# Nanobody variants against a DinB family protein

The target was a DinB family protein from Phycisphaerae.

Target sequence: MSTLDQLLAHDAWTTQRLLEACGDLDNERLDRVFDMGPGTVRSTFIHIIGTMEHWADRIAERIRTQPAPDPSATIDDLKRRLEAAAAALRTVAEDVRSSGRGREMMEVTYEGTCYRFTRGIALVHVATHGMHHRAQIINMLRRLGVDHGIEGDAIEWELAGEPMVGAE

Starting nanobody, numbered sequentially along the chain: QVQLVESGGGLVQPRGSLRLSCAASGFSVSEYIVSWYRQAPGKEREMVSTIDGYTGVTNYSDSVKGRFTISRDNAKNTVYLHMNSLKPEDTAVYYCNAYSGFPSPWGQGTQVTVSS

Predicted complex (target, then binder):
């Protein structure tokens, strides 16, 4: 298992752990507004998972394959969607590695500005993006008084036995 | 690099309406989280509303929920704040800000004044 595979596996698994920690939250707490990130626990999960899907398509150079997530998606809906997103990213990462395209440049244009970066760094970006927003979720959960033992460190994933989200 | 310019403020009577615009350059509003903030004299800046550019999900502070609507026009790369049922306590300088892990610099803002 490559370091990138470990990074992506930790990313998906830690998002799943946080979703599980939120399984008993009512809609009022899921939708409580905070001045950070997308604004709520629910919308931040939607953002993480939607971004995973978007980048999987972008790295594979295909048009968006998934509709925007339902803004009222339940925790169970988000768990299922995460499993599919994690599997899609894993497939894209394997294709990039097996074809030797990790250093191949890709382009993204925003408002007339062209950005160029490697396919490999785009995969790393997904994981660091996920870590960033999970820190916001952990902060929101603390403010909501939700007791969980999740710090989100990569070591937690290895100590848990290297779990793989969405594997069959 | 990322720049946001606020406009559309003005003087309005109580229960009136106003639309603010946030014109973005250097990024696509469909790729960022864009938020409206406001700052009244002597008060801290507070978040009013947010729109996730990718998911389209919107959120509102309790003080404006039901009265304000955030929206976007991707073709114009612009985010709007539609303010209805305005009250004197809505008087503030309104700012928009983009977030992708790092907030954009604050602009000049646009003044909204609701006469009492």
């Amino acid at each position: 298992m490559s370091t990138l595979d470990q990074l992506l596996a930790h990313d998906a698994w830690t998002t799943q752990r946080l979703l599980e920690a939120c399984g008993d939250l009512d809609n009022e707490r899921l939708d409580r507004v905070f001045d950070m990130g997308p604004g709520t626990v629910r919308s931040t999960f939607i953002h993480i998972i939607g971004t995973m899907e978007h980048w999987a398509d972008r790295i594979a150079e295909r048009i968006r394959t998934q509709p925007a997530p339902d803004p009222s998606a339940t925790i169970d809906d988000l768990k299922r969607r995460l499993e599919a997103a994690a599997a899609a990213l894993r497939t894209v990462a394997e294709d990039v590695r097996s074809s030797g395209r990790g250093r191949e440049m890709m382009e993204v244009t925003y408002e007339g500005t062209c950005y160029r970066f490697t396919r490999g760094i785009a995969l790393v970006h997904v994981a660091t993006h996920g870590m960033h927003h999970r820190a916001q979720i952990i902060n929101m959960l603390r403010r909501l008084g939700v007791d969980h033992g999740i710090e989100g460190d990569a070591i937690e994933w290895e100590l848990a036995g290297e779990p793989m989200v969405g594997a069959e | 690099q990322v720049q946001l310019v606020e406009s559309g403020g003005g003087l309005v009577q109580p229960r009136g309406s106003l639309r603010l615009s946030c014109a973005a350059s250097g990024f696509s509003v469909s790729e960022y989280i864009v938020s409206w903030y406001r700052q009244a004299p002597g008060k801290e800046r507070e978040m009013v509303s947010t729109i996730d550019g990718y998911t389209g999900v919107t959120n509102y502070s309790d003080s404006v929920k039901g009265r304000f609507t955030i929206s976007r026009d991707n073709a114009k790369n612009t985010v709007y704040l539609h303010m209805n049922s305005l009250k004197p306590e809505d008087t503030a300088v309104y700012y928009c800000n983009a977030y992708s892990g790092f907030p954009s610099p604050w602009g000049q803002g646009t003044q909204v004044t609701v006469s009492s």

All structures and outcomes here were computer predictions rather than experimental measurements.

## Asp52→Ser

The first replacement shortened the binder's Asp52, in CDR2, and removed its charge. The starting design had no reliable placement on the target, so the aspartate had no known partners. The Asp52→Ser variant showed poorer predicted binding. It too lacked a reliable placement, and the starting design remained the current lead.

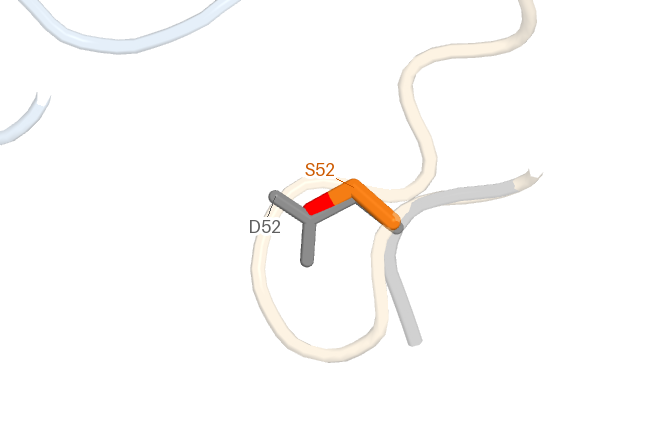
Asp52→Ser, with no target residue near enough to draw; close-ups show old side chains in gray, new ones in orange and target residues in blue. Each close-up shows one of several predicted models, with close polar atoms joined by dashes; only those that persist from model to model count as bonds in the text.

## Ile33→Ser

In CDR1, hydrophobic Ile33, whose contacts were likewise unknown, became a small polar serine. With this replacement, recognition of the target was expected to deteriorate. No trustworthy pose emerged to explain why.

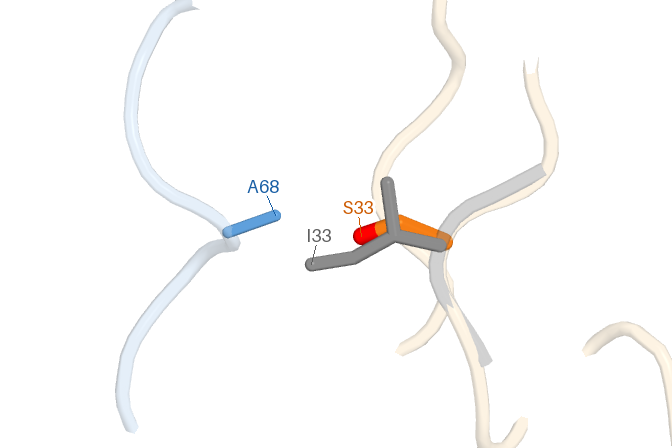
Ile33→Ser, with target Ala68.

## Thr50→Tyr

The binder's Thr50, in CDR2, had no established contacts and gave way to a bulky aromatic ring. The complex was predicted to be looser than with the current lead, and its geometry stayed uncertain.

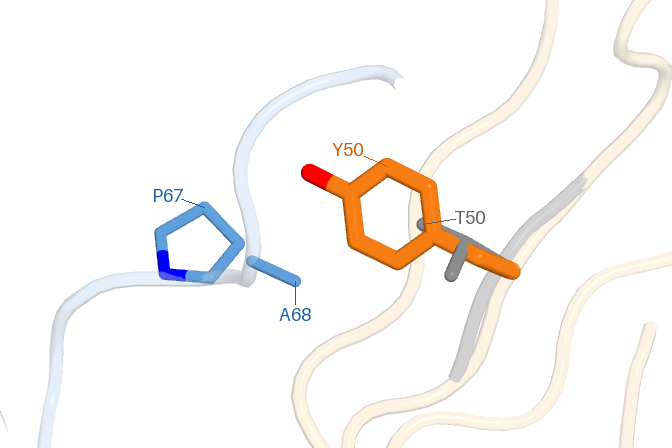
Thr50→Tyr, with target Pro67 and Ala68.

## Asn59→Tyr

Tyrosine next replaced the small amide of Asn59, another CDR2 residue without assignable partners. Carrying Asn59→Tyr, the binder was impaired in modelled binding. Again, no dependable structure supplied a reason.

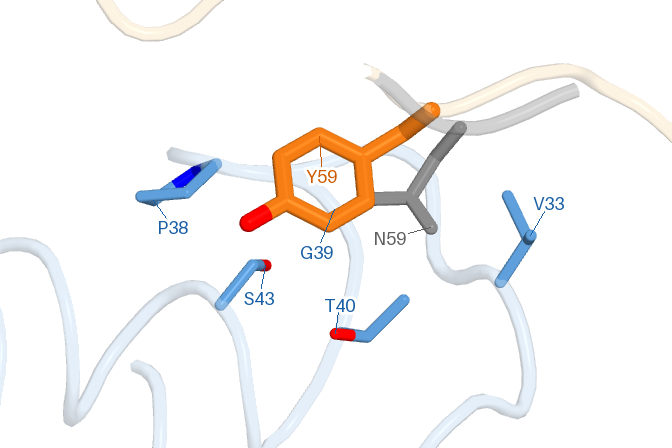
Asn59→Tyr, with target Val33, Pro38, Gly39, Thr40 and Ser43.

## Ile33→His and Asp52→Ile

This variant made binder position 33 more polar and position 52 hydrophobic, with the original contacts of both still undefined. Once the pair was introduced, the predicted interaction was undermined. The pose remained unresolved, and the two effects could not be separated.

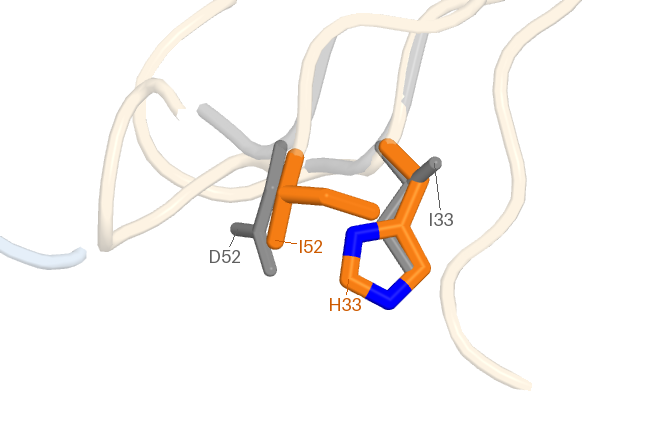
Ile33→His and Asp52→Ile, with no target residue within drawing range.

## Gly26→Leu and Ile33→Asp

Two CDR1 residues with no known partners changed together: flexible Gly26 gained a side chain, and Ile33 became acidic. This binder was computed to bind more weakly than the current lead. Its placement was too uncertain to suggest a cause.

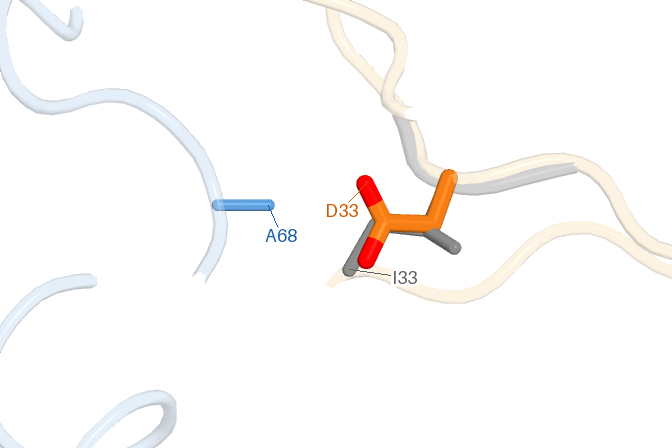
Ile33→Asp, with target Ala68.

## Thr50→Ala and Gly101→Gln

The binder's Thr50 was trimmed to alanine, while Gly101 in CDR3 became glutamine. Neither had defined contacts. The variant showed poorer predicted binding and no credible pose, so the starting design was kept.

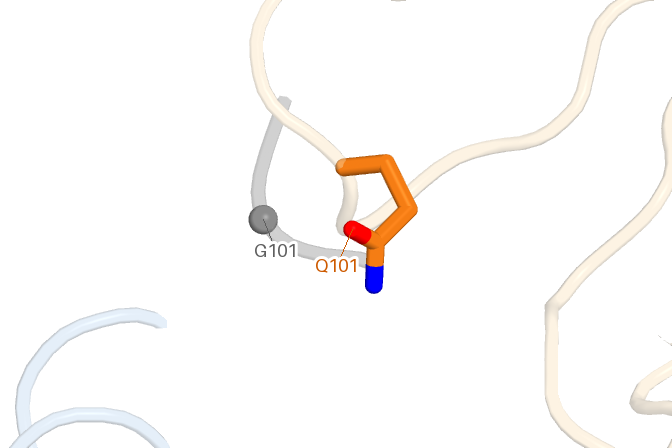
Gly101→Gln, with no target residue nearby.

## Ser100→Thr

Threonine added a methyl group to Ser100, a CDR3 residue with no established partners. With this replacement, recognition of the target was expected to improve, and the variant became the current lead.

The binder now had a credible pose, although Thr100 itself made no consistent contact with the target. The branched side chain may have restricted the loop's shape, but the contacts did not explain the gain.

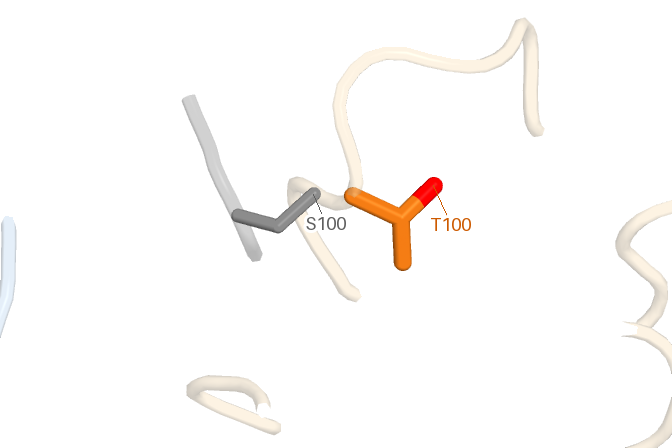
Ser100→Thr, with no target residue close enough to show.

## Val57→Tyr

The binder's Val57, in CDR2, rested against target Ser43 and Pro71 before its replacement by tyrosine. The complex was predicted to be far looser than with the current lead. The pose became unreliable, perhaps because a space suited to compact valine could not hold an aromatic ring. Valine stayed.

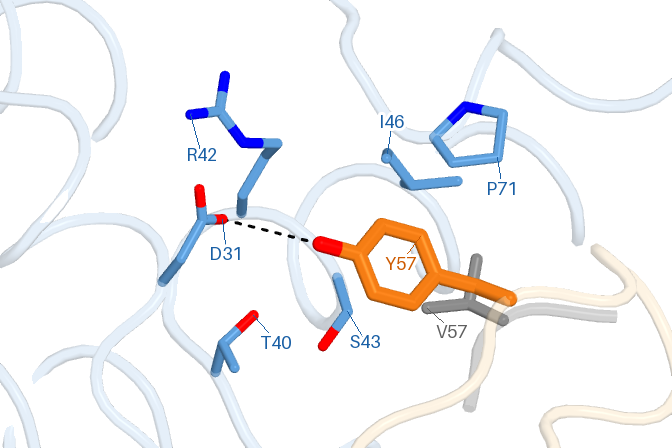
Val57→Tyr, with target Asp31, Thr40, Arg42, Ser43, Ile46 and Pro71.

## Tyr54→Ile

Isoleucine replaced the binder's Tyr54, in CDR2. The tyrosine had hydrogen-bonded to the backbone of target Gly50 and lain against that residue, His54, Arg64 and Ala68. Carrying Tyr54→Ile, the binder was greatly improved in modelled binding, and it became the current lead.

Ile54 sat against target His47, Gly50 and His54, along one face of a helix. The binder's Glu31 gained a hydrogen bond to target His54, and its Thr55 shifted from target Ala68 to Pro69. A shorter hydrophobic side chain probably let the loop fit the helix better, outweighing the lost hydrogen bond.

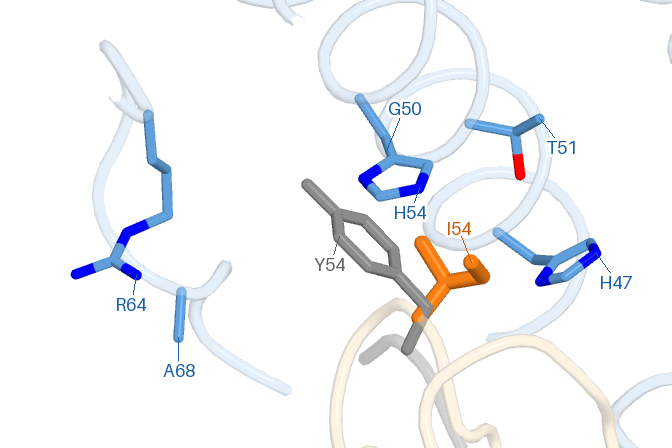
Tyr54→Ile, with target His47, Gly50, Thr51, His54, Arg64 and Ala68.

## Asp52→Gly

The binder's Asp52 now lay against target His47 and formed a hydrogen bond with it. Glycine removed this side chain entirely. Once Asp52→Gly was made, the predicted interaction was severely undermined, and no reliable pose remained. Losing the carboxylate's bond to histidine was a plausible cause, possibly compounded by a more flexible loop. Aspartate was retained.

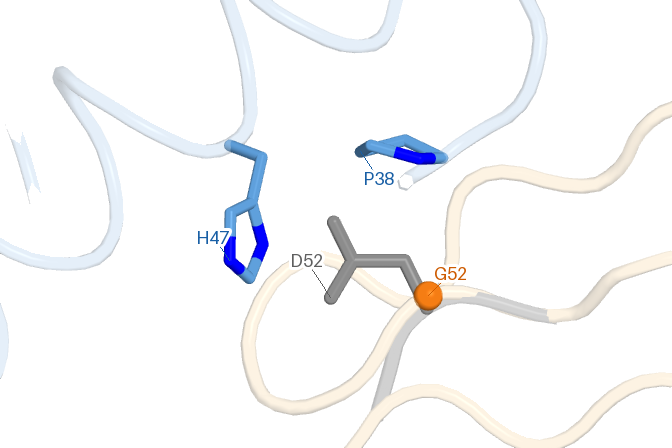
Asp52→Gly, with target Pro38 and His47.

## Tyr99→Met and Thr100→Asp

Neither of the CDR3 residues Tyr99 and Thr100 touched the target consistently. They became methionine and aspartate, respectively. This binder was computed to bind more strongly than the current lead, and both replacements were carried forward.

Asp100 formed hydrogen bonds with target His47, His129 and His133, also lying against His47 and His133. Met99 only grazed target Gly37. Elsewhere, the binder's Glu31 gained a hydrogen bond to target Tyr110, and its framework Tyr37 settled against target Asp35. A carboxylate can accept several hydrogen bonds, which suits a histidine cluster, but no variant isolated either replacement's share of the gain.

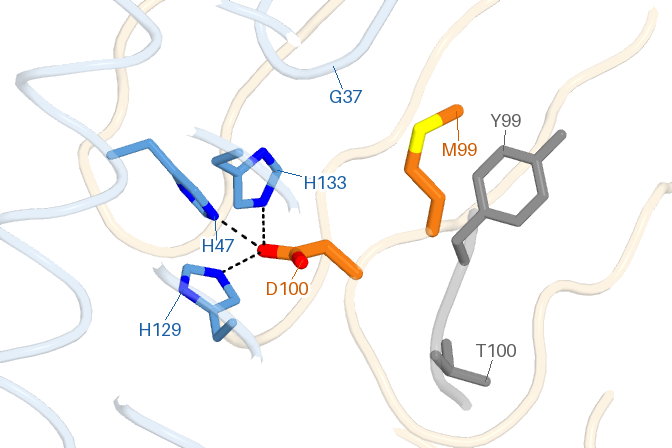
Tyr99→Met and Thr100→Asp, with target Gly37, His47, His129 and His133.

## Thr58→Ile and Ser104→Asn

Thr58 in CDR2 became isoleucine, and Ser104 in CDR3 became asparagine. Neither original residue had a persistent target contact. The variant showed essentially unchanged predicted binding and was not adopted.

The new side chains found no lasting partners either, which probably explained the tolerance. The binder's Ile54 lost its contact with target Gly50 at no evident cost.

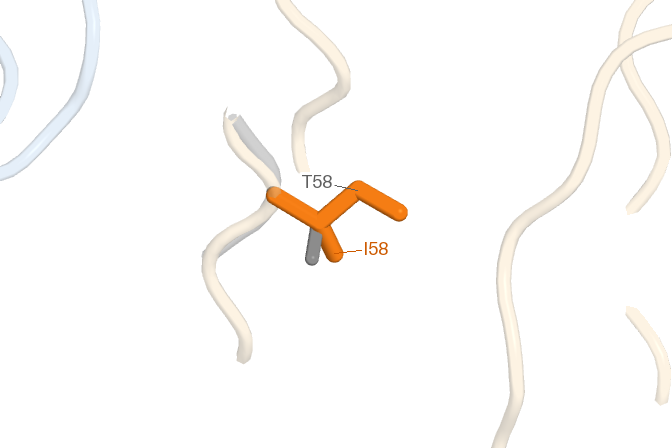
Thr58→Ile, with no target residue in range.

## Asp52→Gly and Thr55→Ala

This variant removed the side chain of binder Asp52, still bonded to target His47, and shortened binder Thr55, which touched target Ile46 and Pro69. With both replacements, recognition was expected to deteriorate sharply, and the current lead was kept.

No dependable pose survived. Asp52→Gly alone had already caused a large predicted loss, so the result said little about Thr55→Ala.

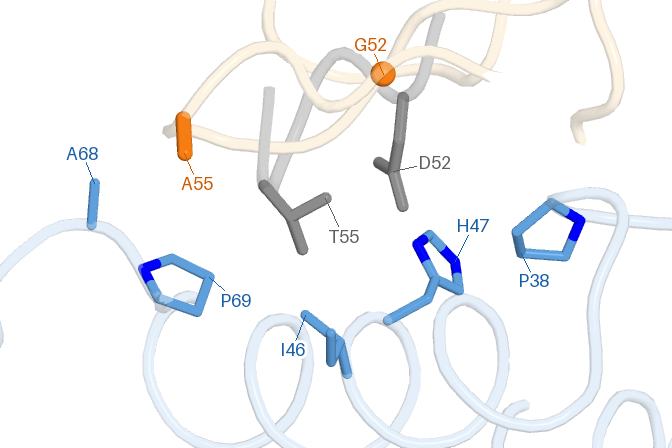
Asp52→Gly and Thr55→Ala, with target Pro38, Ile46, His47, Ala68 and Pro69.

## Ile33→Met

The binder's Ile33 nestled against target Gly37, Pro38 and His47. Methionine offered a longer, unbranched hydrophobic chain. The complex was predicted to be looser than with the current lead, so isoleucine stayed.

Met33 touched the same three residues, but the binder's Tyr37 lost both its hydrogen bond and its packing with target Asp35. The binder's Ile54 also exchanged target His47 for Thr51. These shifts suggested that isoleucine's shape helped seat the surrounding interface.

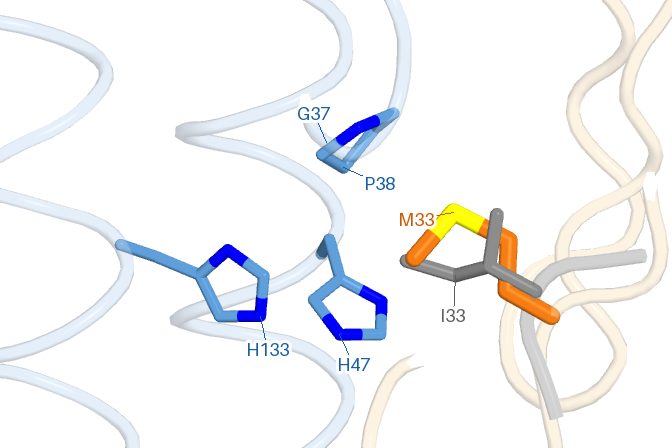
Ile33→Met, with target Gly37, Pro38, His47 and His133.

## Thr50→Val

The binder's Thr50 rested on target Pro38. Valine kept its branched shape while substituting a methyl for the hydroxyl. Carrying Thr50→Val, the binder was about unchanged in modelled binding, and the current lead stood.

Val50 still touched target Pro38, although binder Val57 lost contact with target Ile46. Size seemed to matter more here than the hydroxyl, consistent with the earlier predicted loss with tyrosine.

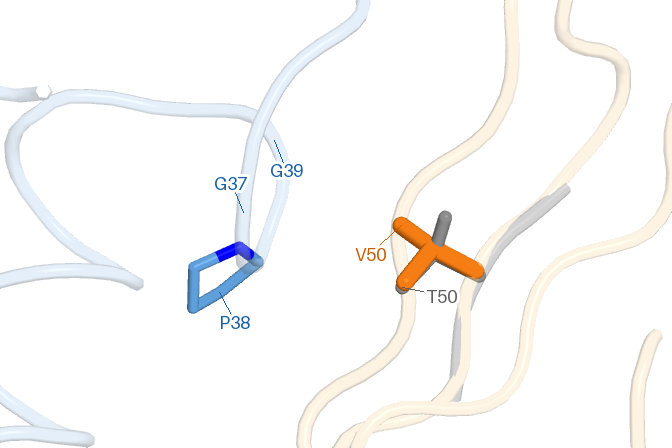
Thr50→Val, with target Gly37, Pro38 and Gly39.

## Asp52→Ile

Isoleucine replaced binder Asp52, the hydrogen-bonding partner of target His47, this time on its own. Once Asp52→Ile was made, the predicted interaction was drastically undermined, and the variant was set aside.

Its pose could not be established. Hydrophobic bulk apparently could not stand in for the carboxylate. Serine and glycine had also fared poorly, suggesting a specific need for aspartate's charge and reach.

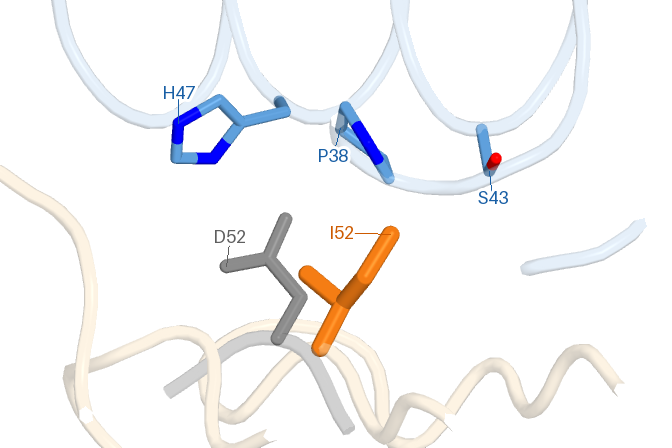
Asp52→Ile, with target Pro38, Ser43 and His47.

## The final design

The best design carried Tyr54→Ile, Tyr99→Met and Ser100→Asp, the last reached by way of threonine. It had a confidently modelled interface and far better predicted binding than the starting nanobody.

Final sequence: QVQLVESGGGLVQPRGSLRLSCAASGFSVSEYIVSWYRQAPGKEREMVSTIDGITGVTNYSDSVKGRFTISRDNAKNTVYLHMNSLKPEDTAVYYCNAMDGFPSPWGQGTQVTVSS

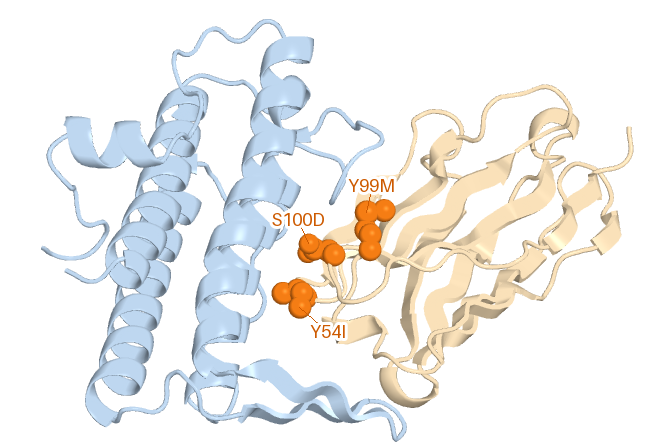
The final complex, with the target in pale blue, the binder in pale orange and side chains that differ from the start as orange spheres.

## What the predictions favored

The predictions favored acidic side chains facing the target's histidines. Binder Asp52 engaged His47 and tolerated none of the replacements tried. Binder Asp100 reached His47, His129 and His133, although it was only tested together with Met99.

Around these, compact branched residues were preferred: binder Ile54 on the target helix, Ile33 against target Gly37, Pro38 and His47, and Val57 against target Ile46 and Pro71. Either threonine or valine suited binder position 50, beside target Pro38.

Polar contacts completed the modelled interface. Binder Glu31 hydrogen-bonded to target His54 and Tyr110 and formed a salt bridge with Arg58. Binder Tyr37 bonded to target Asp35, and binder Asn59 to target Ser43 and the Pro38 backbone. Of these three binder residues, only Asn59 was varied, before any reliable pose existed.

The predictions argued against tyrosine at binder positions 50, 54, 57 and 59, against serine or methionine at 33, and especially against giving up the aspartate at 52.